# Antibody Fv variants against a plant glutaredoxin domain

The surface covered by the binder joined two parts of a glutaredoxin domain-containing protein from Mesangiospermae: a largely polar stretch running from a helix through a loop into a strand, and the more hydrophobic last helix and C-terminal tail.

Target sequence: MALVTALVNERPVVIFSKSSCCMCYTIRTLISSFGANPTVYEVDEHPQGKQIEKELKGLGCKPSVPAVFIGEELIGGANEIMSLHLKGQLVPLLLNANAIWL

Starting Fv: VH: EVQLVQSGAEVKKPGESLKISCKGSGYTFTDAAIGWVRQMPGKGLEWMGIILIEYSKIRYSPSFQGQVTISADKSITTAYLQWSSLKASDTAMYYCARFVLIDYKFAVDLWGQGTLVTVSS VL: DIVMTQTPLSSPVTLGQPASISCRSSQSVENEEGDKRLSWLQQRPGQPPRLLIYEGSTRFSGVPDRFSGSGAGTDFTLKISRVEAEDVGVYYCMQKYYAPLTFGGGTKVEIK

Folding the sequences together gives this model.
């Protein structure tokens, strides 16, 4: 928890990802398309990647990636993000977190 | 046609209030955001803030937070910029601008003609 | 705030010759996905600004192809391949990477 908390601190959008994950790429691209500038941590290439994955699983992330934080709060994985998008709620969430320049 | 039409020029005294308007037409007003830009005489452009019409979400530039009020009336497709107490330093041209998604990217695609505000004793 | 620095401040140009305008940001305006949150505006004398280029290099609809944008990260350039009389005015870069939105100081293009 302490490592993930530190990595998301004061960053409007943080996406934990793996370099081989197609769904992670899809989610990163979707969020960027609305004008966000996500900070992306590739956990399979990160020196502390095992600890990051352990903490994400402890937060209920199954699978551990993608894991999306907006406004320092865990939003969820691909299903949660796509659900928000289809409901028209993703852009308002990004706005409320100052994640897009608007 | 798609256009933003601003209210006419204003000549005011320090301490007076003012509300200027920007009427959008020829498009669905709630699909876009309206931003406000100040240009002091002979100077460059300064960002003041923006309203996302659909959500009534307002974001001010820190330099203008508490200095102006941005608002909109969806029923008459009009955005507003207002001061409760004008200063001589508020003398400037004020533009409204429309921000839309073009191919999933926000861009400013349309500007109003400007409203000249002159504040002098 | 992201500071946008434009050079030159003034660019007198002979008709039909190229002009080049530089914009440098105090931090990257390109995100990790490669999106370039940089636009170029033109303000002709006595007129409101208008959009020329967005996303670093994408020409807005109706903008002549003599206008081109390039660059990445912190360094962006607007080029006019052959300056025409109607291109006289002030050109601004504008970043949409991080709030608040900020403009460059402007570059005046004029015919000498």
């Amino acid at each position: 928890m302490a490592l993930v908390t530190a990595l998301v601190n004061e960053r409007p959008v943080v996406i934990f990802s793996k370099s081989s994950c197609c769904m992670c790429y899809t989610i990163r691209t979707l969020i960027s398309s609305f004008g966000a500038n996500p900070t992306v941590y590739e956990v399979d290439e990160h020196p502390q990647g095992k600890q990051i994955e352990k903490e994400l699983k402890g937060l209920g992330c199954k699978p551990s990636v993608p894991a999306v934080f907006i406004g320092e709060e865990l939003i969820g994985g691909a299903n949660e993000i796509m659900s928000l998008h289809l409901k028209g709620q993703l852009v308002p969430l990004l706005l409320n977190a100052n994640a897009i320049w608007l | 046609e798609v256009q933003l039409v601003q209210s006419g020029a204003e000549v005011k005294k320090p301490g007076e209030s003012l509300k200027i308007s920007c009427k959008g037409s020829g498009y669905t007003f709630t699909d876009a955001a309206i931003g406000w830009v100040r240009q002091m005489p002979g100077k460059g452009l300064e960002w003041m803030g923006i309203i996302l019409i659909e959500y009534s979400k307002i974001r001010y530039s820190p330099s203008f937070q508490g200095q102006v009020t941005i608002s909109a009336d969806k029923s008459i497709t009009t955005a507003y910029l207002q001061w409760s107490s004008l200063k001589a330093s508020d003398t400037a041209m004020y533009y409204c601008a429309r921000f839309v998604l073009i191919d999933y990217k926000f861009a400013v695609d349309l500007w109003g003609q400007g409203t000249l505000v002159t504040v002098s004793s | 705030d992201i500071v946008m620095t434009q050079t030159p401040l003034s660019s007198p140009v002979t008709l039909g010759q190229p002009a080049s305008i530089s914009c440098r940001s105090s931090q990257s305006v390109e995100n990790e996905e490669g999106d370039k949150r940089l636009s170029w505006l033109q303000q002709r004398p006595g007129q409101p600004p208008r959009l020329l280029i967005y996303e670093g290099s994408t020409r807005f609809s109706g903008v002549p192809d003599r206008f081109s944008g390039s660059g990445a990260g912190t360094d962006f350039t607007l080029k006019i391949s052959r300056v025409e009389a109607e291109d006289v005015g002030v050109y601004y870069c504008m970043q949409k990477y991080y709030a608040p939105l900020t403009f460059g100081g402007g570059t005046k293009v004029e015919i000498k």

All structures and binding outcomes described here came from computational prediction, and none was measured. Numbering is sequential along each chain, and binder residues are labelled heavy or light.

At the start, light CDR1 lay along the target between R28 and V40, heavy CDR2 met target P92, L95, N98 and L102, and both chains surrounded target W101. Each trial was compared with the parent sequence, the best design up to that point.

## 1. Heavy L52N

Heavy L52, in CDR2, rested against target L95 and L102. With asparagine there, predicted binding was improved, and the variant became the parent sequence. The amide kept both contacts and added a hydrogen bond to the target L102 backbone, which probably helped hold the tail.

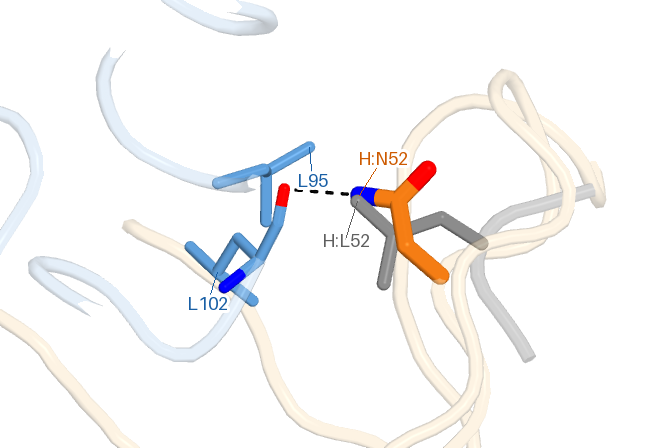
Heavy L52N beside target L95 and L102, with the old side chain gray, the new one orange and target residues blue. Only one of the repeated predictions is pictured each time, with dashes for its possible hydrogen bonds; the text follows the consensus of the predictions, so the two can differ.

## 2. Light Y97F

Light Y97, in CDR3, lay against target N37 and hydrogen-bonded to it through its own backbone. Predicted binding was essentially unchanged, and tyrosine stayed. Phenylalanine made the same contacts, suggesting that the hydroxyl contributed little.

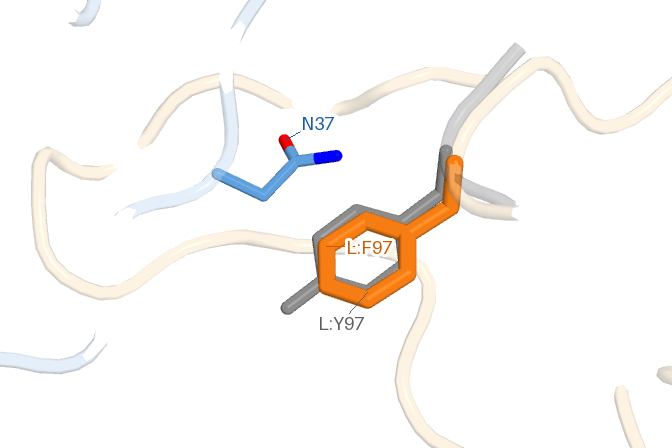
Light Y97F beside target N37.

## 3. Heavy Y55M and heavy F99A

Heavy Y55 in CDR2 covered target V91, P92 and L95, while heavy F99 in CDR3 touched target W101. Computed binding went up, and both substitutions were carried forward. Methionine touched only target L95, alanine grazed target L102, and heavy N52 gained a bond to the target W101 backbone. Removing aromatic bulk may have let the tail settle differently, but neither substitution was tested alone.

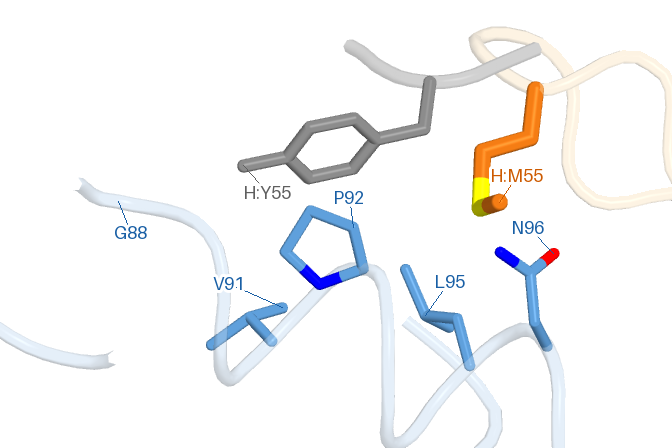
Heavy Y55M near target V91, P92 and L95.

## 4. Light D35E and light Y97D

Light D35 in CDR1 only brushed target S32, and light Y97 sat against target N37. The pair was predicted to be severely damaging and was dropped. The complex could not be modelled reliably, leaving no new contacts to interpret. Exchanging a ring for a carboxylate was one possible cause.

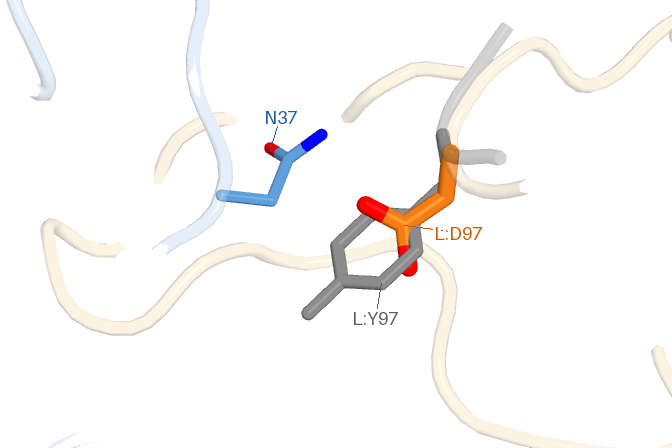
Light Y97D near target N37, with the variant superposed on the parent's pose.

## 5. Light Y97T

This trial changed only light Y97, the neighbour of target N37. Computed binding went down sharply, so tyrosine was retained. Again no trustworthy placement emerged. Since phenylalanine had been tolerated, a short, branched side chain probably lacked support that the ring supplied.

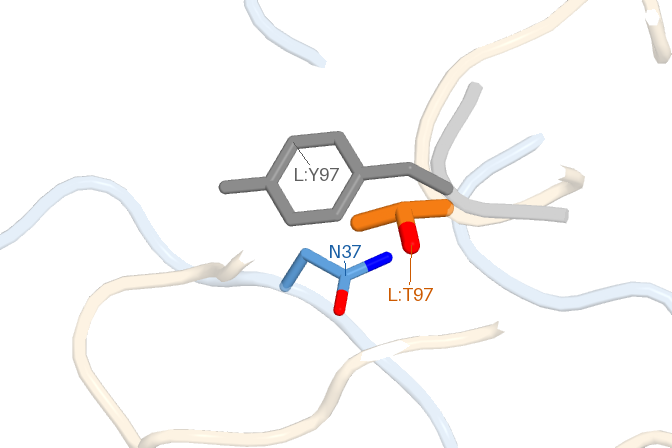
Light Y97T near target N37, overlaid on the parent's pose.

## 6. Light A99F

Light A99, in CDR3, touched target W101. The variant was predicted to bind worse and was set aside. Phenylalanine still met the tryptophan, but heavy N52 lost its bond to that residue's backbone, suggesting that the extra bulk shifted the tail.

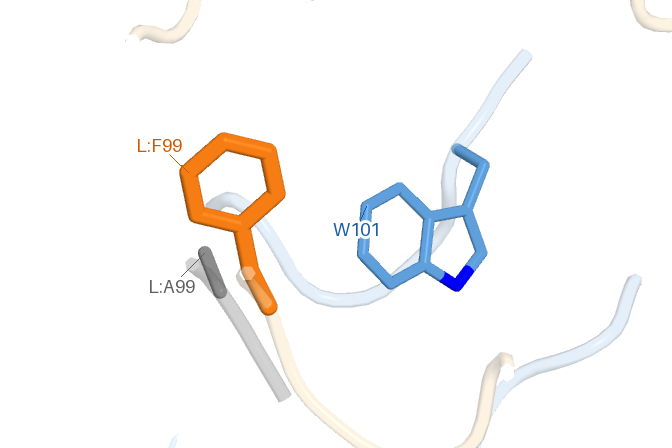
Light A99F beside target W101.

## 7. Light E32A, light E33Q and light Y97M

In CDR1, light E32 touched target V40, and light E33 lay against target R28 and S32, forming a salt bridge with the arginine. Light Y97 contacted target N37. Predicted binding was greatly reduced, and the parent sequence stood.

Alanine kept the target V40 contact and bonded to target R28 through its backbone. Glutamine hydrogen-bonded to target R28 and T29, and methionine preserved the target N37 contacts. Losing the salt bridge or the ring could have outweighed the new bonds, though the trial did not separate these effects.

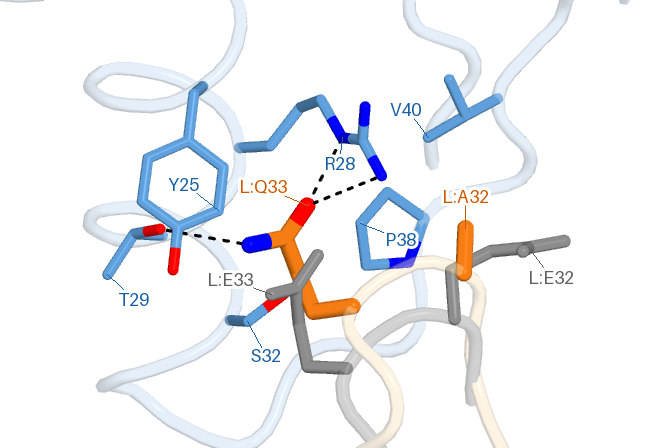
Light E33Q and E32A near target R28, T29, S32 and V40.

## 8. Light A99W

Tryptophan replaced the small light A99 beside target W101. Computed binding went down, and alanine remained. The new ring touched target W101, but the bond from heavy N52 to the tail disappeared, as with phenylalanine. Room at this position appeared limited.

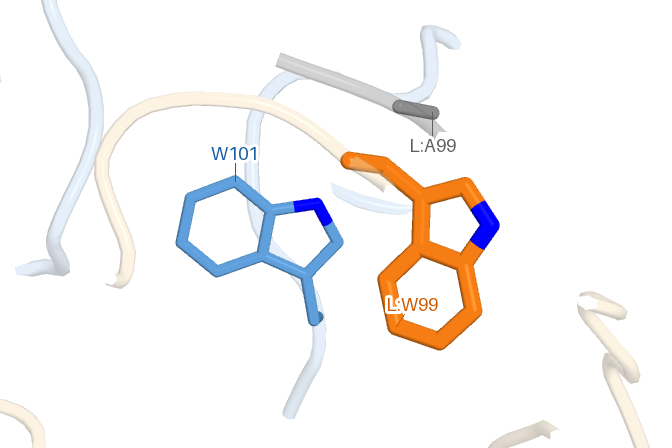
Light A99W beside target W101.

## 9. Heavy N52M

In the parent sequence, heavy N52 hydrogen-bonded to the target W101 backbone. Methionine was predicted to bind far worse and was not kept. It reached target L95 but could not donate a hydrogen bond. Together with the first trial, this suggested that a polar link to the tail mattered more here than hydrophobic contact.

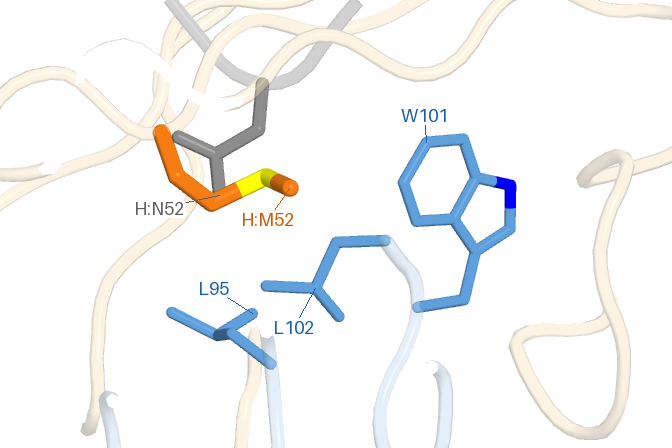
Heavy N52M with target L95, W101 and L102.

## 10. Heavy F106P

Heavy F106, in CDR3, leaned on target W101 and L102. Proline was predicted to be advantageous and entered the parent sequence. It kept both contacts and added target G35, while the heavy N52 bond returned to the target L102 backbone. The compact ring may have stiffened the loop and allowed a closer fit.

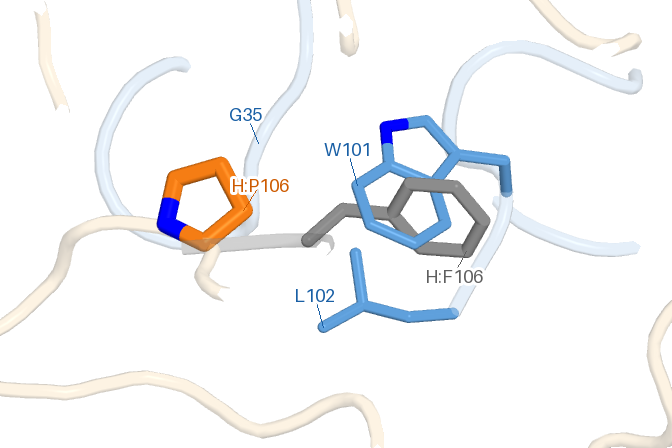
Heavy F106P with target G35, W101 and L102.

## 11. Heavy I50Y and light D35Q

Heavy I50, in CDR2, bordered target W101, and light D35 by now hydrogen-bonded to target S32. Computed binding went down steeply, and neither substitution was adopted. Tyrosine still touched target W101, but heavy A99 lost contact with the tail, and glutamine only skimmed target S32 and A36. Crowding, the lost hydrogen bond or both may have been responsible.

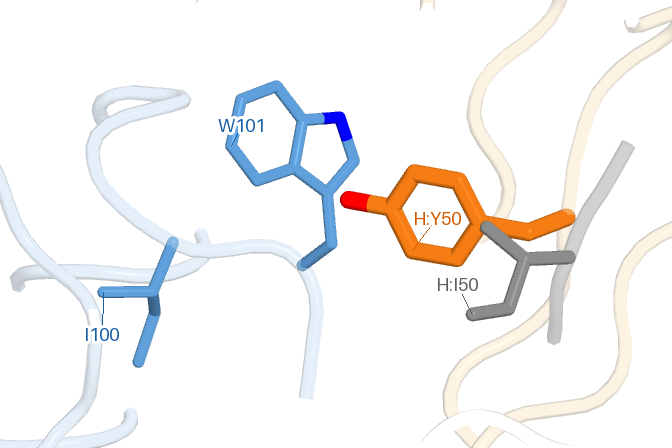
Heavy I50Y near target I100 and W101.

## 12. Heavy K57W, heavy L101Y and heavy V108W

Heavy K57 in CDR2 touched target L95. In CDR3, heavy L101 met target F34 and L102, and heavy V108 met target W101. The combination was predicted to be highly damaging and was discarded.

Heavy W57 and heavy Y101 kept the old contacts, the latter adding a bond to the target F34 backbone. However, heavy positions 99, 106 and 108 all lost target W101, suggesting that the combined bulk disturbed its pocket.

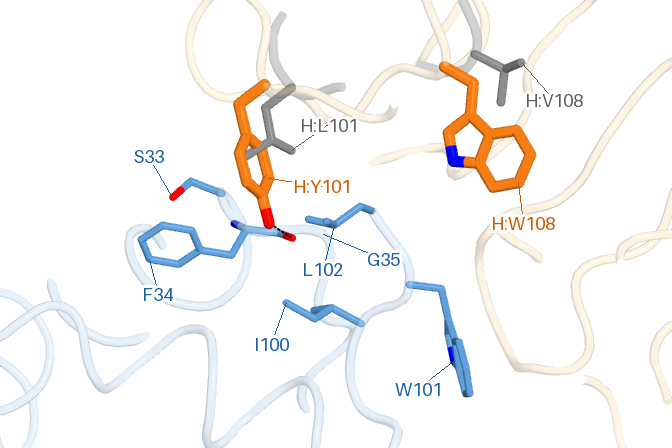
Heavy L101Y and V108W near target F34, W101 and L102.

## 13. Heavy L101F

Heavy L101, against target F34 and L102, was next changed alone. Predicted binding was reduced, so leucine stayed. Phenylalanine reached the same residues, but heavy A33 lost contact with target L102. The larger ring may have nudged the end of the tail aside.

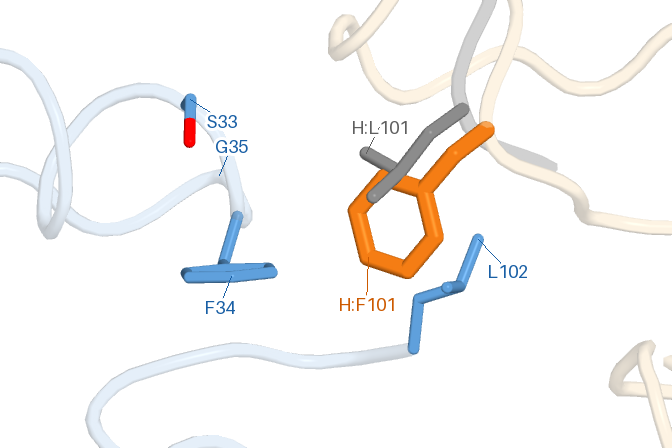
Heavy L101F beside target F34 and L102.

## 14. Heavy Y104G

Heavy Y104, in CDR3, rested on target S33. Glycine was predicted to be tolerated, with no clear gain, and the parent sequence was kept. It made only glancing contact with target S32 and S33, so the ring appeared dispensable.

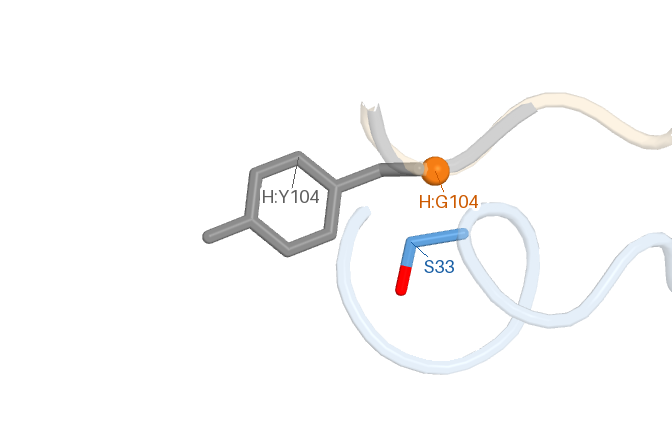
Heavy Y104G beside target S33.

## 15. Heavy L101V, heavy Y104H and light A99V

Heavy L101 contacted target F34 and L102, heavy Y104 touched target S33, and light A99 now scarcely reached target W101. Computed binding stayed about level, and none of the substitutions was carried forward. Heavy V101 kept only target F34, histidine grazed target S33, and light V99 met target W101. These modest changes may each have been harmless, or may have offset one another.

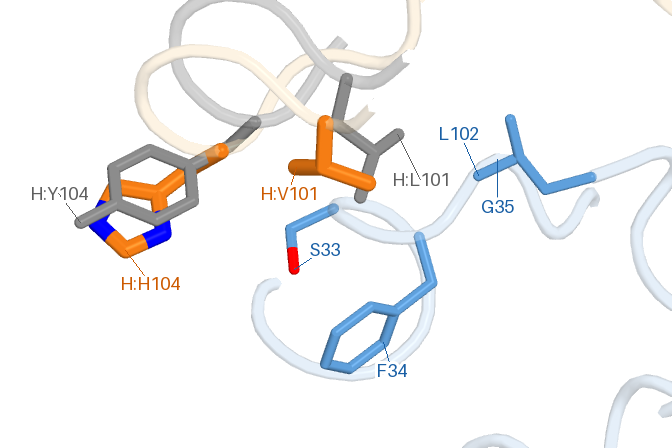
Heavy L101V and Y104H near target S33, F34 and L102.

## 16. Light E32N

Light E32 lay along target T39 and V40, hydrogen-bonding to the valine's backbone. Predicted binding was effectively unchanged, and glutamate remained. Asparagine preserved the bond and the contact with target V40, implying that this strand did not require a charged partner.

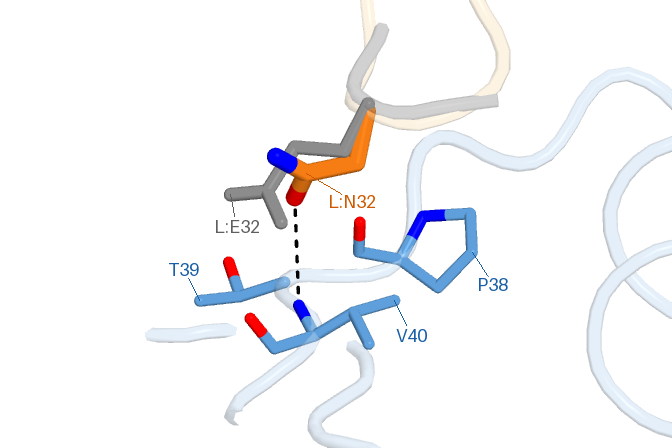
Light E32N alongside target P38, T39 and V40.

## 17. Heavy N52D

Heavy N52 touched target L95 and bonded to the target L102 backbone. The aspartate variant was predicted to bind much worse and was rejected. The bond vanished, and heavy I50, K57 and P106 also lost contacts. Aspartate is similar in size but lacks the amide donor, and its charge may have been repelled by backbone oxygens at the target's C-terminus.

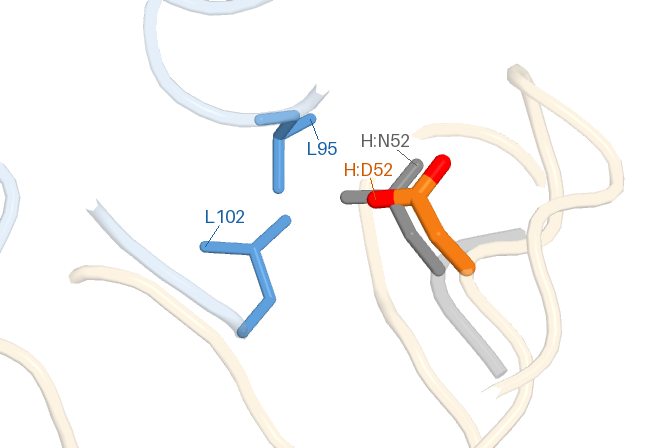
Heavy N52D near target L95 and L102.

## 18. Heavy A33S, heavy Y104G and light K96L

Heavy A33 in CDR1 touched target L102, and heavy Y104 touched target S33. Light K96 in CDR3 lay against target W101 and bonded to it through its own backbone. Predicted binding was improved, and all three substitutions were kept.

Serine and leucine preserved the earlier contacts, while glycine only brushed the target, so the contacts did not explain the gain. Leucine might suit the tryptophan's surroundings better than a charged lysine, but it was not tested alone.

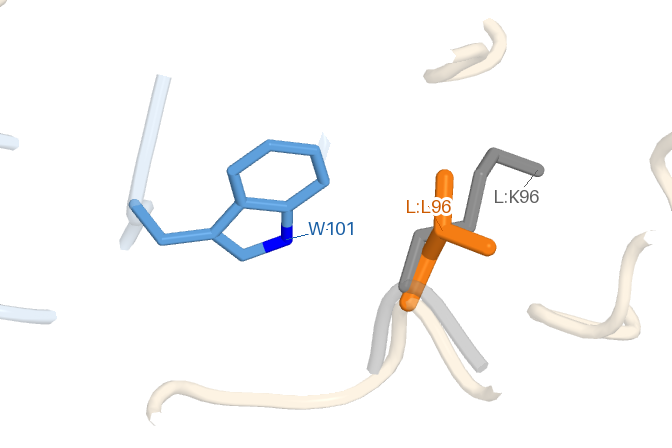
Light K96L beside target W101.

## The resulting design

The best design came from trial 18 and was predicted to bind far better than the start, with a confidently modelled interface. It carried heavy A33S, L52N, Y55M, F99A, Y104G and F106P, together with light K96L.

Final Fv: VH: EVQLVQSGAEVKKPGESLKISCKGSGYTFTDASIGWVRQMPGKGLEWMGIINIEMSKIRYSPSFQGQVTISADKSITTAYLQWSSLKASDTAMYYCARAVLIDGKPAVDLWGQGTLVTVSS VL: DIVMTQTPLSSPVTLGQPASISCRSSQSVENEEGDKRLSWLQQRPGQPPRLLIYEGSTRFSGVPDRFSGSGAGTDFTLKISRVEAEDVGVYYCMQLYYAPLTFGGGTKVEIK

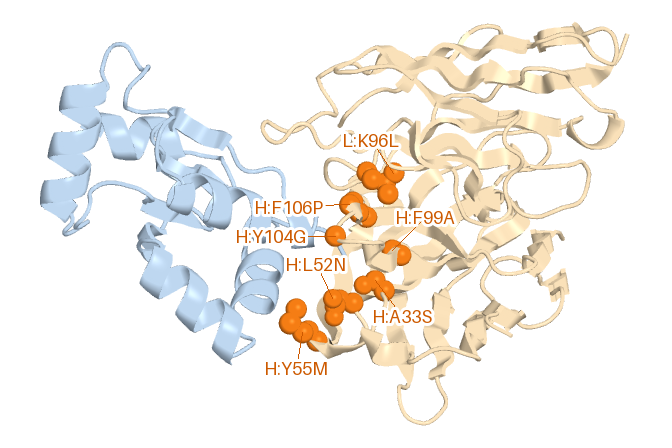
The whole final complex, with the target pale blue, the binder pale orange and side chains that differ from the start as orange spheres.

## What the predictions favored

Around target W101 and L102, the predictions favored a compact, mostly aliphatic pocket, lined by heavy S33, I50, A99, L101 and P106 and by light L96 and L101. Heavy M55 and K57 covered target L95 nearby. At heavy 52, a neutral amide was preferred to leucine, methionine or aspartate, probably for its bond to the tail backbone, although that bond was not evident in the final model.

On the polar stretch, the favored designs kept an aromatic ring at light 97, hydrogen bonds from light N31 and R37 to the loop around target N37, and a salt bridge from light E33 to target R28. Of these, only the ring was tested in isolation. Light 32 accepted a neutral amide, and heavy 104 needed no side chain.

The predictions argued against removing the ring at light 97, placing an acidic or hydrophobic residue at heavy 52, and adding aromatic bulk around the target's tail, most clearly at light 99 and heavy 101.